Designing a minibinder against an RNA 2',3'-cyclic phosphodiesterase

This site posed a problem of mixed chemistry: arginine and lysine side chains, which pair readily with acids, lay among aromatic and aliphatic ones, which generally prefer nonpolar cover. The target was a gammaproteobacterial RNA 2',3'-cyclic phosphodiesterase, and the binder had 78 residues. Nothing was measured; the structures were predictions, and every statement about binding was inferred from them.

Target sequence: MSDSRAFFALWPDLEVRRQIARVGRSLNGCGGRMLQPQDLHLTLCFLGDLDAQRRRCVEAVADSFSAAPVVLQIDRIDQFPRARIFWVGPLGSPPSLITLHDRLSRALQSCGFAPETRAFTPHLTLYRKAQRVEPGRIDPPIRWLAESLTLACAVGGPSGAPSYRILNEWSLRGL

Starting binder: MLTEEQRERMEAAYDAIYDYFSPDEIIMNGGGALNLEDPDSYDSPAFKAALAEALPDYSPEDIAELARIMKEEAEENE

Folding the sequences together gives this model.
């Protein structure tokens, strides 16, 4: 059995989701469609197709992965205009998050995943099919203590909104 | 050369394919549902599933025109 469209991510808890969704509802001028709160996440590494061997490999990597929880301040509103994606994220790419991404990406190479060639821009997608708007700030910032590493996959969704299936989760304990 | 009706059909197909993919997949493809520089993206099961739903009985010419529309749309949103 294989899973397609798999990825590792940080998935916000209910309180953080609610705060981000509140920001999204206040931004009704950007057009497009807002993601459901349960679908909000910050992708660390996209994997693609996982056959049984690769799935066992990535889960073994996560089993032995040691990293502390990450404290995030979600204070930036921006977009990827070519992708028509409106998003929120931390300003300045926090060093602990960059280190988490880099370490995980390096560890996953032992499972046959090529290194990502594009720069890592931490973000949580908030709207799809959004119009171009000016960047903004969230004040006060939304504080998020990310304590879990999630393995998930995207599944096809009705009306063009994909849903997600959680495959596994690991605690970030880092000691 | 596409008629107006044929172009409208291709644009609707593009929009449906866009909606099939997750935000991460769209970002990886440079703003389109296809990575125009990677021929393997046209063979992926996810793309084929989205294409078959959006544009049954497609031809190679349809794929070429769809890629052109995707590139055009991505450039307009820059």
């Amino acid at each position: 059995m294989s899973d397609s469209r798999a990825f590792f991510a940080l998935w916000p808890d209910l309180e953080v989701r609610r705060q981000i969704a509140r920001v999204g509802r206040s931004l009704n001028g950007c057009g497009g469609r807002m993601l459901q709160p349960q679908d909000l996440h910050l992708t660390l590494c996209f994997l693609g197709d996982l056959d049984a061997q690769r799935r066992r490999c990535v889960e073994a990597v996560a089993d032995s992965f040691s990293a502390a929880p990450v404290v995030l301040q979600i204070d930036r509103i921006d977009q990827f205009p070519r992708a028509r994606i409106f998003w929120v994220g931390p300003l300045g790419s926090p060093p602990s998050l960059i280190t988490l991404h880099d370490r995980l990406s390096r560890a996953l190479q032992s499972c046959g995943f090529a290194p990502e060639t594009r720069a890592f821009t931490p973000h949580l997608t908030l709207y799809r099919k959004a119009q171009r708007v000016e960047p903004g700030r969230i004040d006060p910032p939304i504080r998020w203590l990310a304590e879990s590493l999630t393995l998930a996959c995207a599944v096809g969704g009705p009306s063009g909104a994909p849903s997600y299936r959680i495959l596994n989760e690991w605690s970030l304990r880092g000691l | 050369m596409l008629t107006e009706e044929q172009r409208e059909r291709m644009e609707a197909a593009y929009d449906a394919i866009y909606d099939y993919f997750s935000p991460d997949e769209i970002i990886m493809n440079g703003g389109g549902a296809l990575n125009l520089e990677d021929p393997d993206s046209y063979d992926s099961p996810a793309f084929k599933a989205a294409l078959a739903e959006a544009l049954p009985d497609y031809s190679p010419e349809d794929i070429a025109e769809l890629a052109r529309i995707m590139k055009e749309e991505a450039e307009e949103n820059e």

Each design altered the reference, meaning the best binder so far, and was compared with it. All changes refer to binder positions.

The first change, E78D, shortened the C-terminal glutamate, which only grazed target Arg82. It was predicted to be harmless but no help, and the reference stood. Asp78 formed a salt bridge with Arg82 while binder Asp19 lost its bridge to target Lys129, so the two effects may have cancelled.

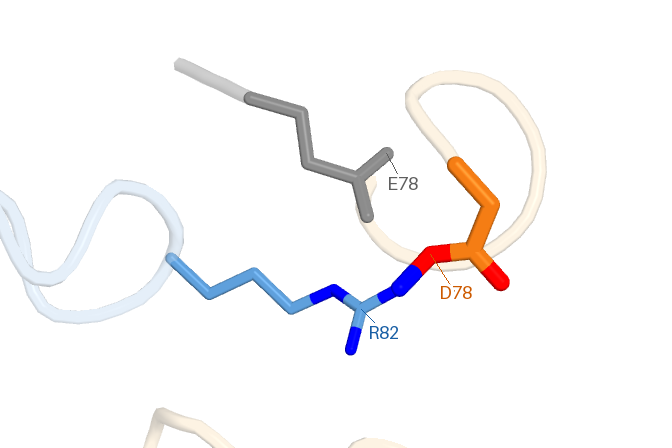
E78D beside target Arg82, with the old binder laid onto the new pose; the old side chain is gray, the new one orange and target residues blue. Here and below, any dashes link polar atoms that lie close in one sampled model; the text goes by what most predictions agree on, which may be fewer bonds.

Y18L replaced a helix 1 tyrosine that lay against target Ala83, Arg84 and Lys129 and hydrogen-bonded to the Ala83 backbone. Predicted affinity was higher, and this became the reference. Leu18 gave up the Ala83 contacts but retained the packing on Arg84 and Lys129, along with a backbone hydrogen bond to target Arg128. A smaller aliphatic group may have sat more comfortably against the hydrocarbon stems of those basic residues.

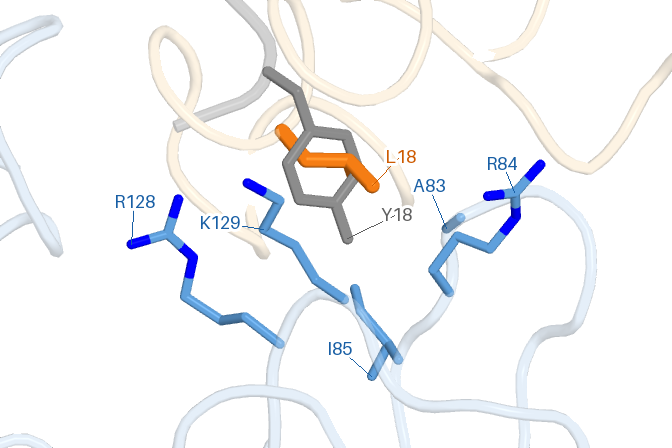
Y18L with target Ala83, Arg84, Ile85, Arg128 and Lys129.

N35D put a charge on a loop asparagine that hydrogen-bonded to target Arg118. Predicted binding was essentially unchanged, and the change was set aside. Asp35 made a salt bridge with the same arginine, perhaps gaining little because water competes well for charged groups.

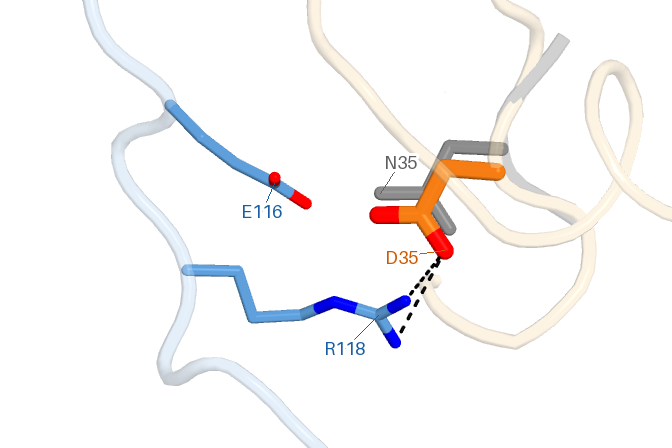
N35D with target Glu116 and Arg118.

In helix 2, I27T altered an isoleucine resting on target Phe80, Ala83 and Ile85. The change was predicted to boost binding and was carried forward. Thr27 still met Phe80 and Ile85 and added a hydrogen bond to target His123, suggesting that this spot suited a branched side chain with both a methyl and a hydroxyl. Elsewhere, binder Tyr14 gained a hydrogen bond to the backbone of target Arg82.

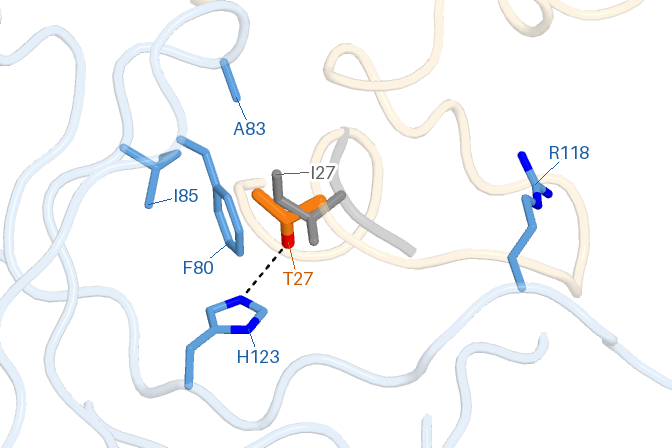
I27T with target Phe80, Ala83, Ile85, Arg118 and His123.

The next design combined D24L and N29Y. Asp24, in helix 2, had hydrogen-bonded to target His41, Thr43 and Tyr164 and touched Phe7 and Phe46; Asn29, in the following loop, had contacted target Glu116, Arg118 and the Ala119 backbone. Predicted affinity was far lower. Leu24 packed against Phe7, Thr43 and Phe46 but made no hydrogen bonds, Tyr29 held only the Ala119 bond, and binder Thr27 lost its bond to His123. Stranding the aspartate's polar partners was a plausible cause, though neither change was tested alone.

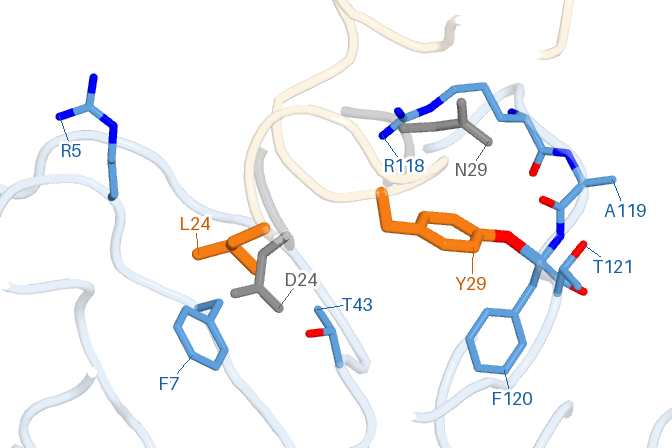
D24L and N29Y with target residues including Phe7, Thr43, Arg118 and Ala119.

E53K reversed a charge in helix 4, at a position with no lasting target contact. Predicted binding stayed about level, so the reference was retained. Lys53 also stayed clear of the target, which probably explained the indifference.

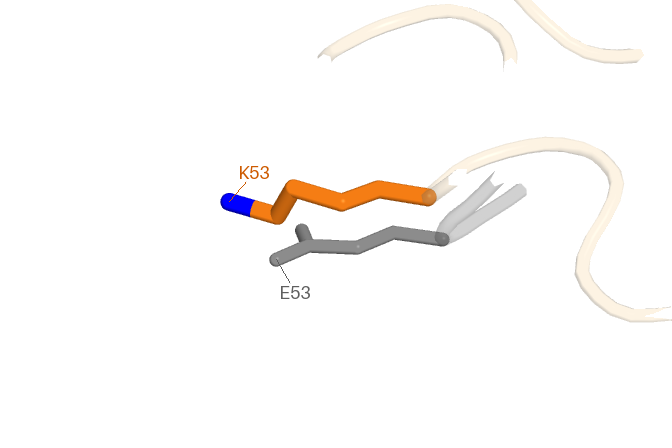
E53K, with no target residue near enough to draw.

L34M and E78A changed a loop leucine and the terminal glutamate, neither of which touched the target consistently in the reference. Together they were predicted to be helpful, and both entered the reference. The new residues made no persistent contacts either, although binder Tyr42 gained a hydrogen bond to target Arg82, and Asp19 replaced Leu18 in packing against target Lys129. Any benefit was presumably indirect and could not be assigned to either change.

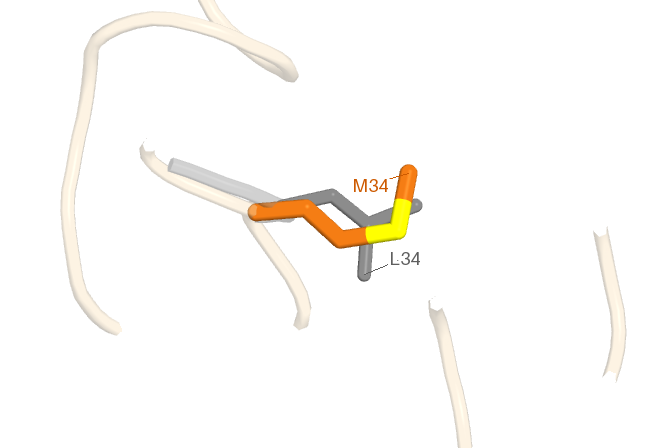
L34M, with no target residue within drawing range.

Q6E and A46E added acids in helices 1 and 4, replacing residues that had no regular contact with the target. Predicted binding was weaker. Neither glutamate engaged the target, yet binder Tyr14 and Tyr42 lost their hydrogen bonds to target Arg82. The contacts did not reveal how these changes acted.

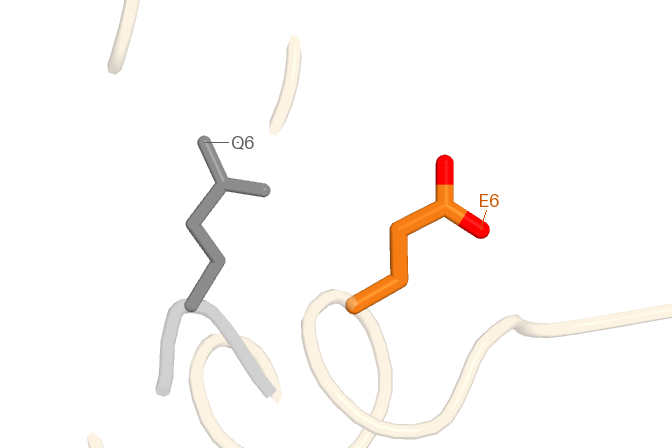
Q6E, with the old binder laid onto the new pose and no target residue close enough to show.

Y14I exchanged the helix 1 tyrosine that lay along target Arg82 and hydrogen-bonded to its backbone. This was predicted to diminish binding. Ile14 merely brushed target Arg84, and binder Tyr42 also let go of Arg82. Isoleucine probably lacked both the reach and the hydroxyl needed to hold that target loop.

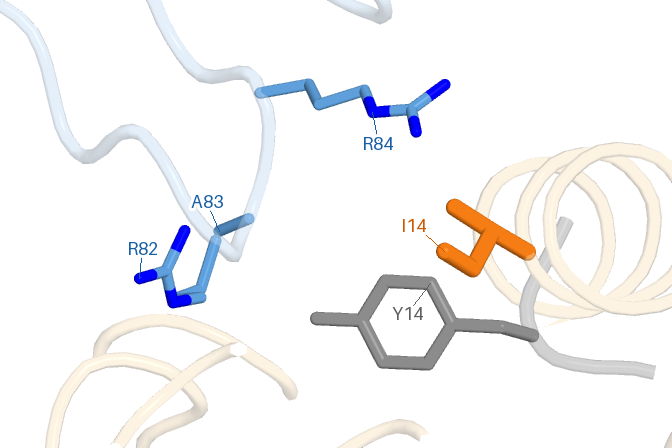
Y14I with target Arg82, Ala83 and Arg84.

G31D and A33I enlarged two small loop residues: Gly31 had lightly touched target Phe46, Leu47 and Gly48, and Ala33 had rested on Phe46. The pair was predicted to be very harmful. Ile33 remained on Phe46, but Asp31 only skimmed target Ala114, and helix 1 lost its polar links to target Arg82 and Arg84. Crowding beside the target strand may have shifted the binder, with either change or both responsible.

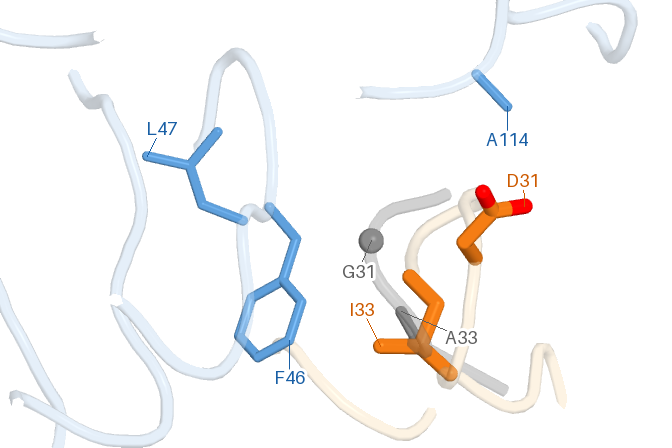
G31D and A33I with target Phe46, Leu47 and Ala114.

M28F placed a ring just after helix 2, where methionine had packed against target Thr43 and Phe46. Predicted affinity was lower. Phe28 preserved those contacts and reached target His123, but binder Asp15 lost its salt bridge to target Arg84, and binder Tyr20 its backbone bond to target Arg5. The rigid ring may have fitted only by displacing helix 1, where a flexible methionine could adapt.

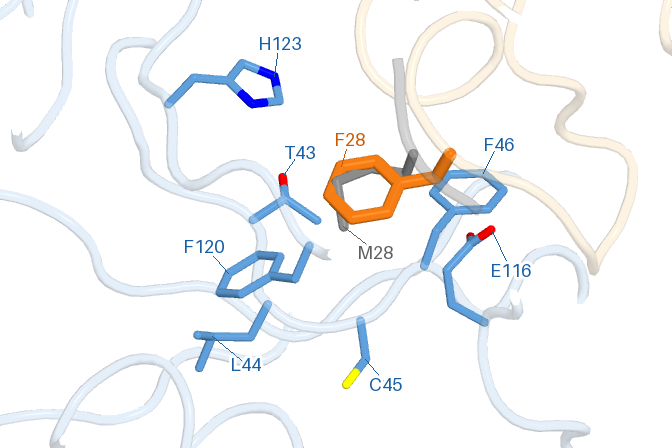
M28F with target residues including Thr43, Phe46, Phe120 and His123.

G30A and L36I both fell in the long loop. The Gly30 backbone had hydrogen-bonded to target Glu116, and Leu36 had leaned on target Arg82 and Ala83. Predicted binding was much weaker. Ala30 touched Glu116 without the hydrogen bond, while Ile36 kept leucine's partners. The loop may have needed a backbone shape that glycine adopts easily, although the branching of isoleucine could also have interfered.

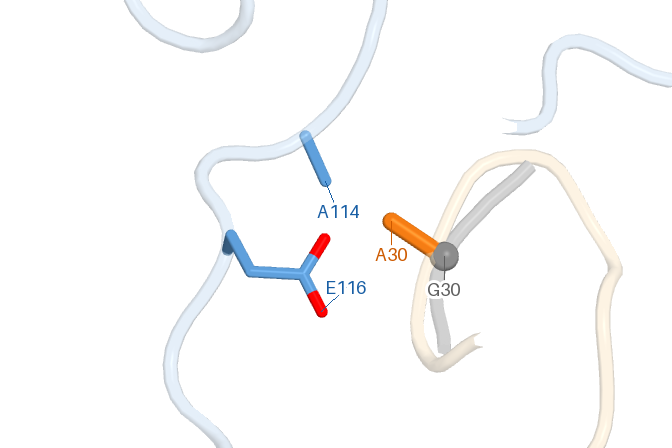
G30A with target Ala114 and Glu116.

Another design paired Y20F with E37P. Tyr20, in helix 1, had bonded to target Arg5 through its backbone; loop residue Glu37 had packed against target Phe80, Pro81 and Arg82 and hydrogen-bonded to the backbone of Arg82 and Ala83. The combination was predicted to diminish binding sharply. Phe20 kept its bond, whereas Pro37 had no stable contact and binder Leu36 came away from Arg82 and Ala83. Proline, which restricts the backbone and has no carboxylate, was the likelier culprit, but it was not tested separately.

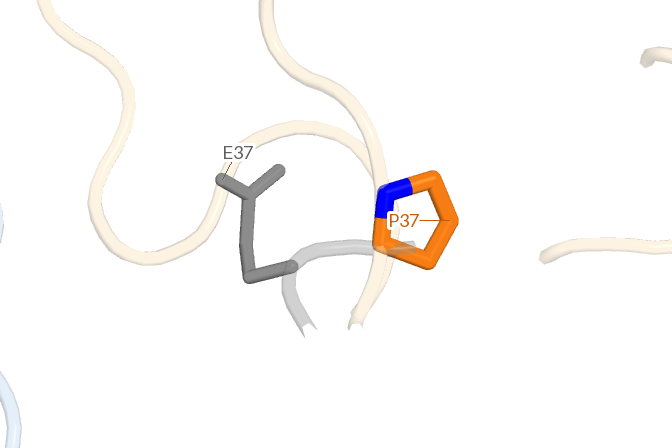
E37P, with the old binder laid onto the new pose and no target residue near enough to draw.

Q6E was then made alone, again replacing the helix 1 glutamine that had no sustained target contact. It was predicted to be harmful, so the earlier decline did not require A46E. Glu6 stayed off the target, and binder Tyr42 again lost its bond to target Arg82. The contacts offered no direct explanation.

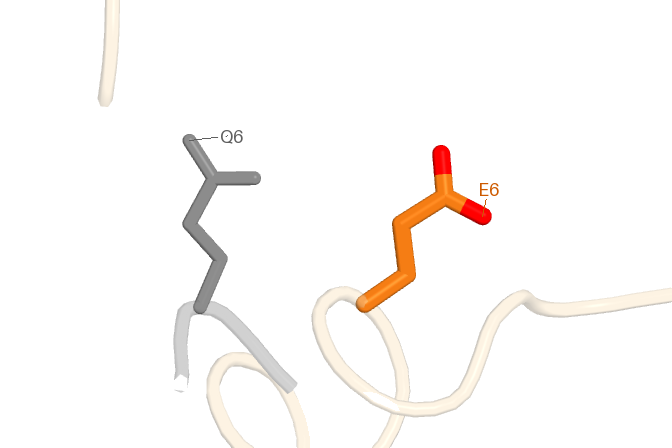
Q6E alone, with the old binder laid onto the new pose and no target residue in range.

L36A and N77F trimmed the loop leucine lying on target Arg82 and Ala83 and enlarged a helix 5 asparagine that scarcely reached Arg82. Predicted affinity came out lower. Ala36 still touched both partners and Phe77 packed against target Pro81 and Arg82, but binder Glu37 lost contact with Pro81. The ring may have competed for that surface, or alanine may have supported the loop less well.

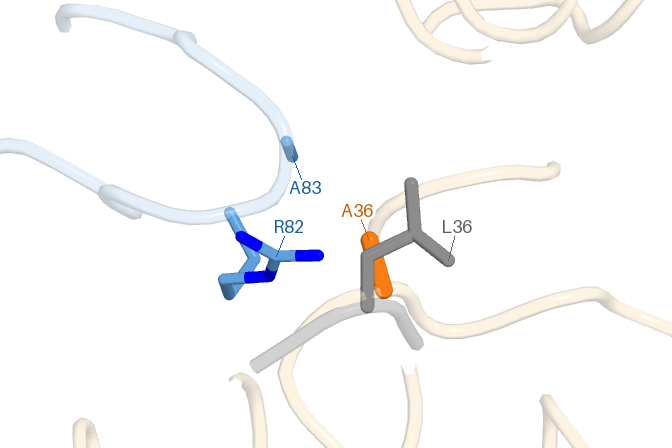
L36A with target Arg82 and Ala83.

S22D and A74Y changed a serine just before helix 2, in faint contact with target Arg5, Arg128 and Ala154, and a helix 5 alanine touching target Arg82. The result was weaker predicted binding. Asp22 hydrogen-bonded to target Tyr164, and the Tyr74 backbone to Arg82, but binder Tyr14 and Asp15 lost their polar links to target Arg82 and Arg84. The new contacts may have come at the expense of helix 1, though the two changes could not be separated.

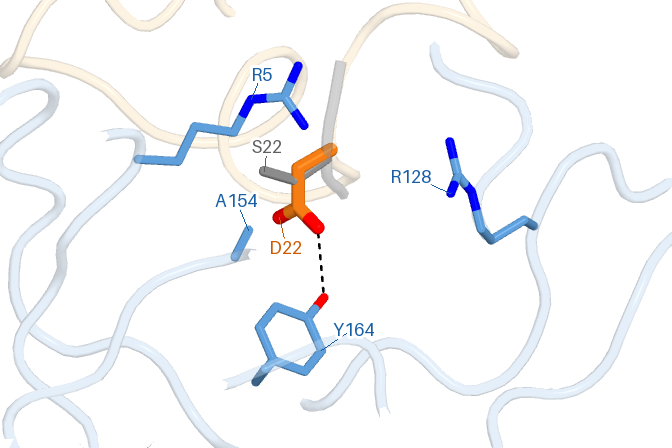
S22D with target Arg5, Arg128, Ala154 and Tyr164.

The best design overall carried Y18L, I27T, L34M and E78A, and its predicted binding was far stronger than that of the starting binder, with a confidently modelled interface.

Final binder: MLTEEQRERMEAAYDAILDYFSPDEITMNGGGAMNLEDPDSYDSPAFKAALAEALPDYSPEDIAELARIMKEEAEENA

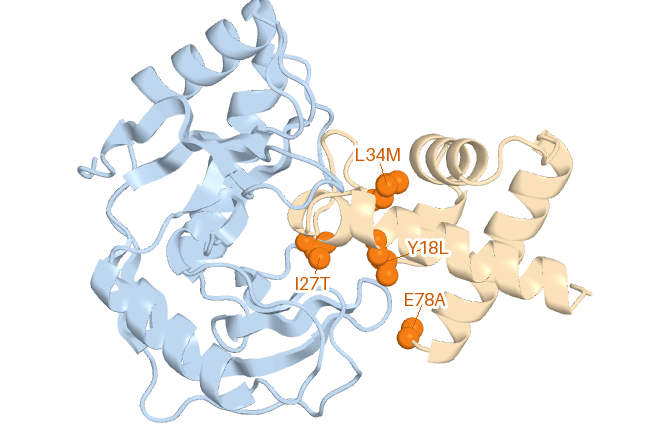
The final complex, with the target pale blue, the binder pale orange and side chains differing from the start as orange spheres.

At the centre of the site, the predictions favored small polar binder residues with specific partners: Asp24 for target His41, Thr43 and Tyr164, and Thr27 for target His123. Beside them, they favored methionine over phenylalanine at binder position 28, against target Phe46. In helix 1 they preferred leucine at 18 and tyrosine at 14, facing the target loop from Arg82 to Arg84. Binder Glu37 held the backbone of that loop, while binder Asp15, Asp19, Glu25 and Asp38 paired with the target's basic residues.

The predictions argued against enlarging binder Gly30, Gly31 or Ala33, placing proline at 37 or making position 24 nonpolar, although all that evidence came from paired changes. They also disfavored glutamate at 6. New salt bridges from 35 or 78 brought no predicted gain, and bulky additions in helix 5 appeared only in designs with lower predicted affinity. Overall, they favored close-fitting side chains that preserved the existing hydrogen bonds over added bulk or charge.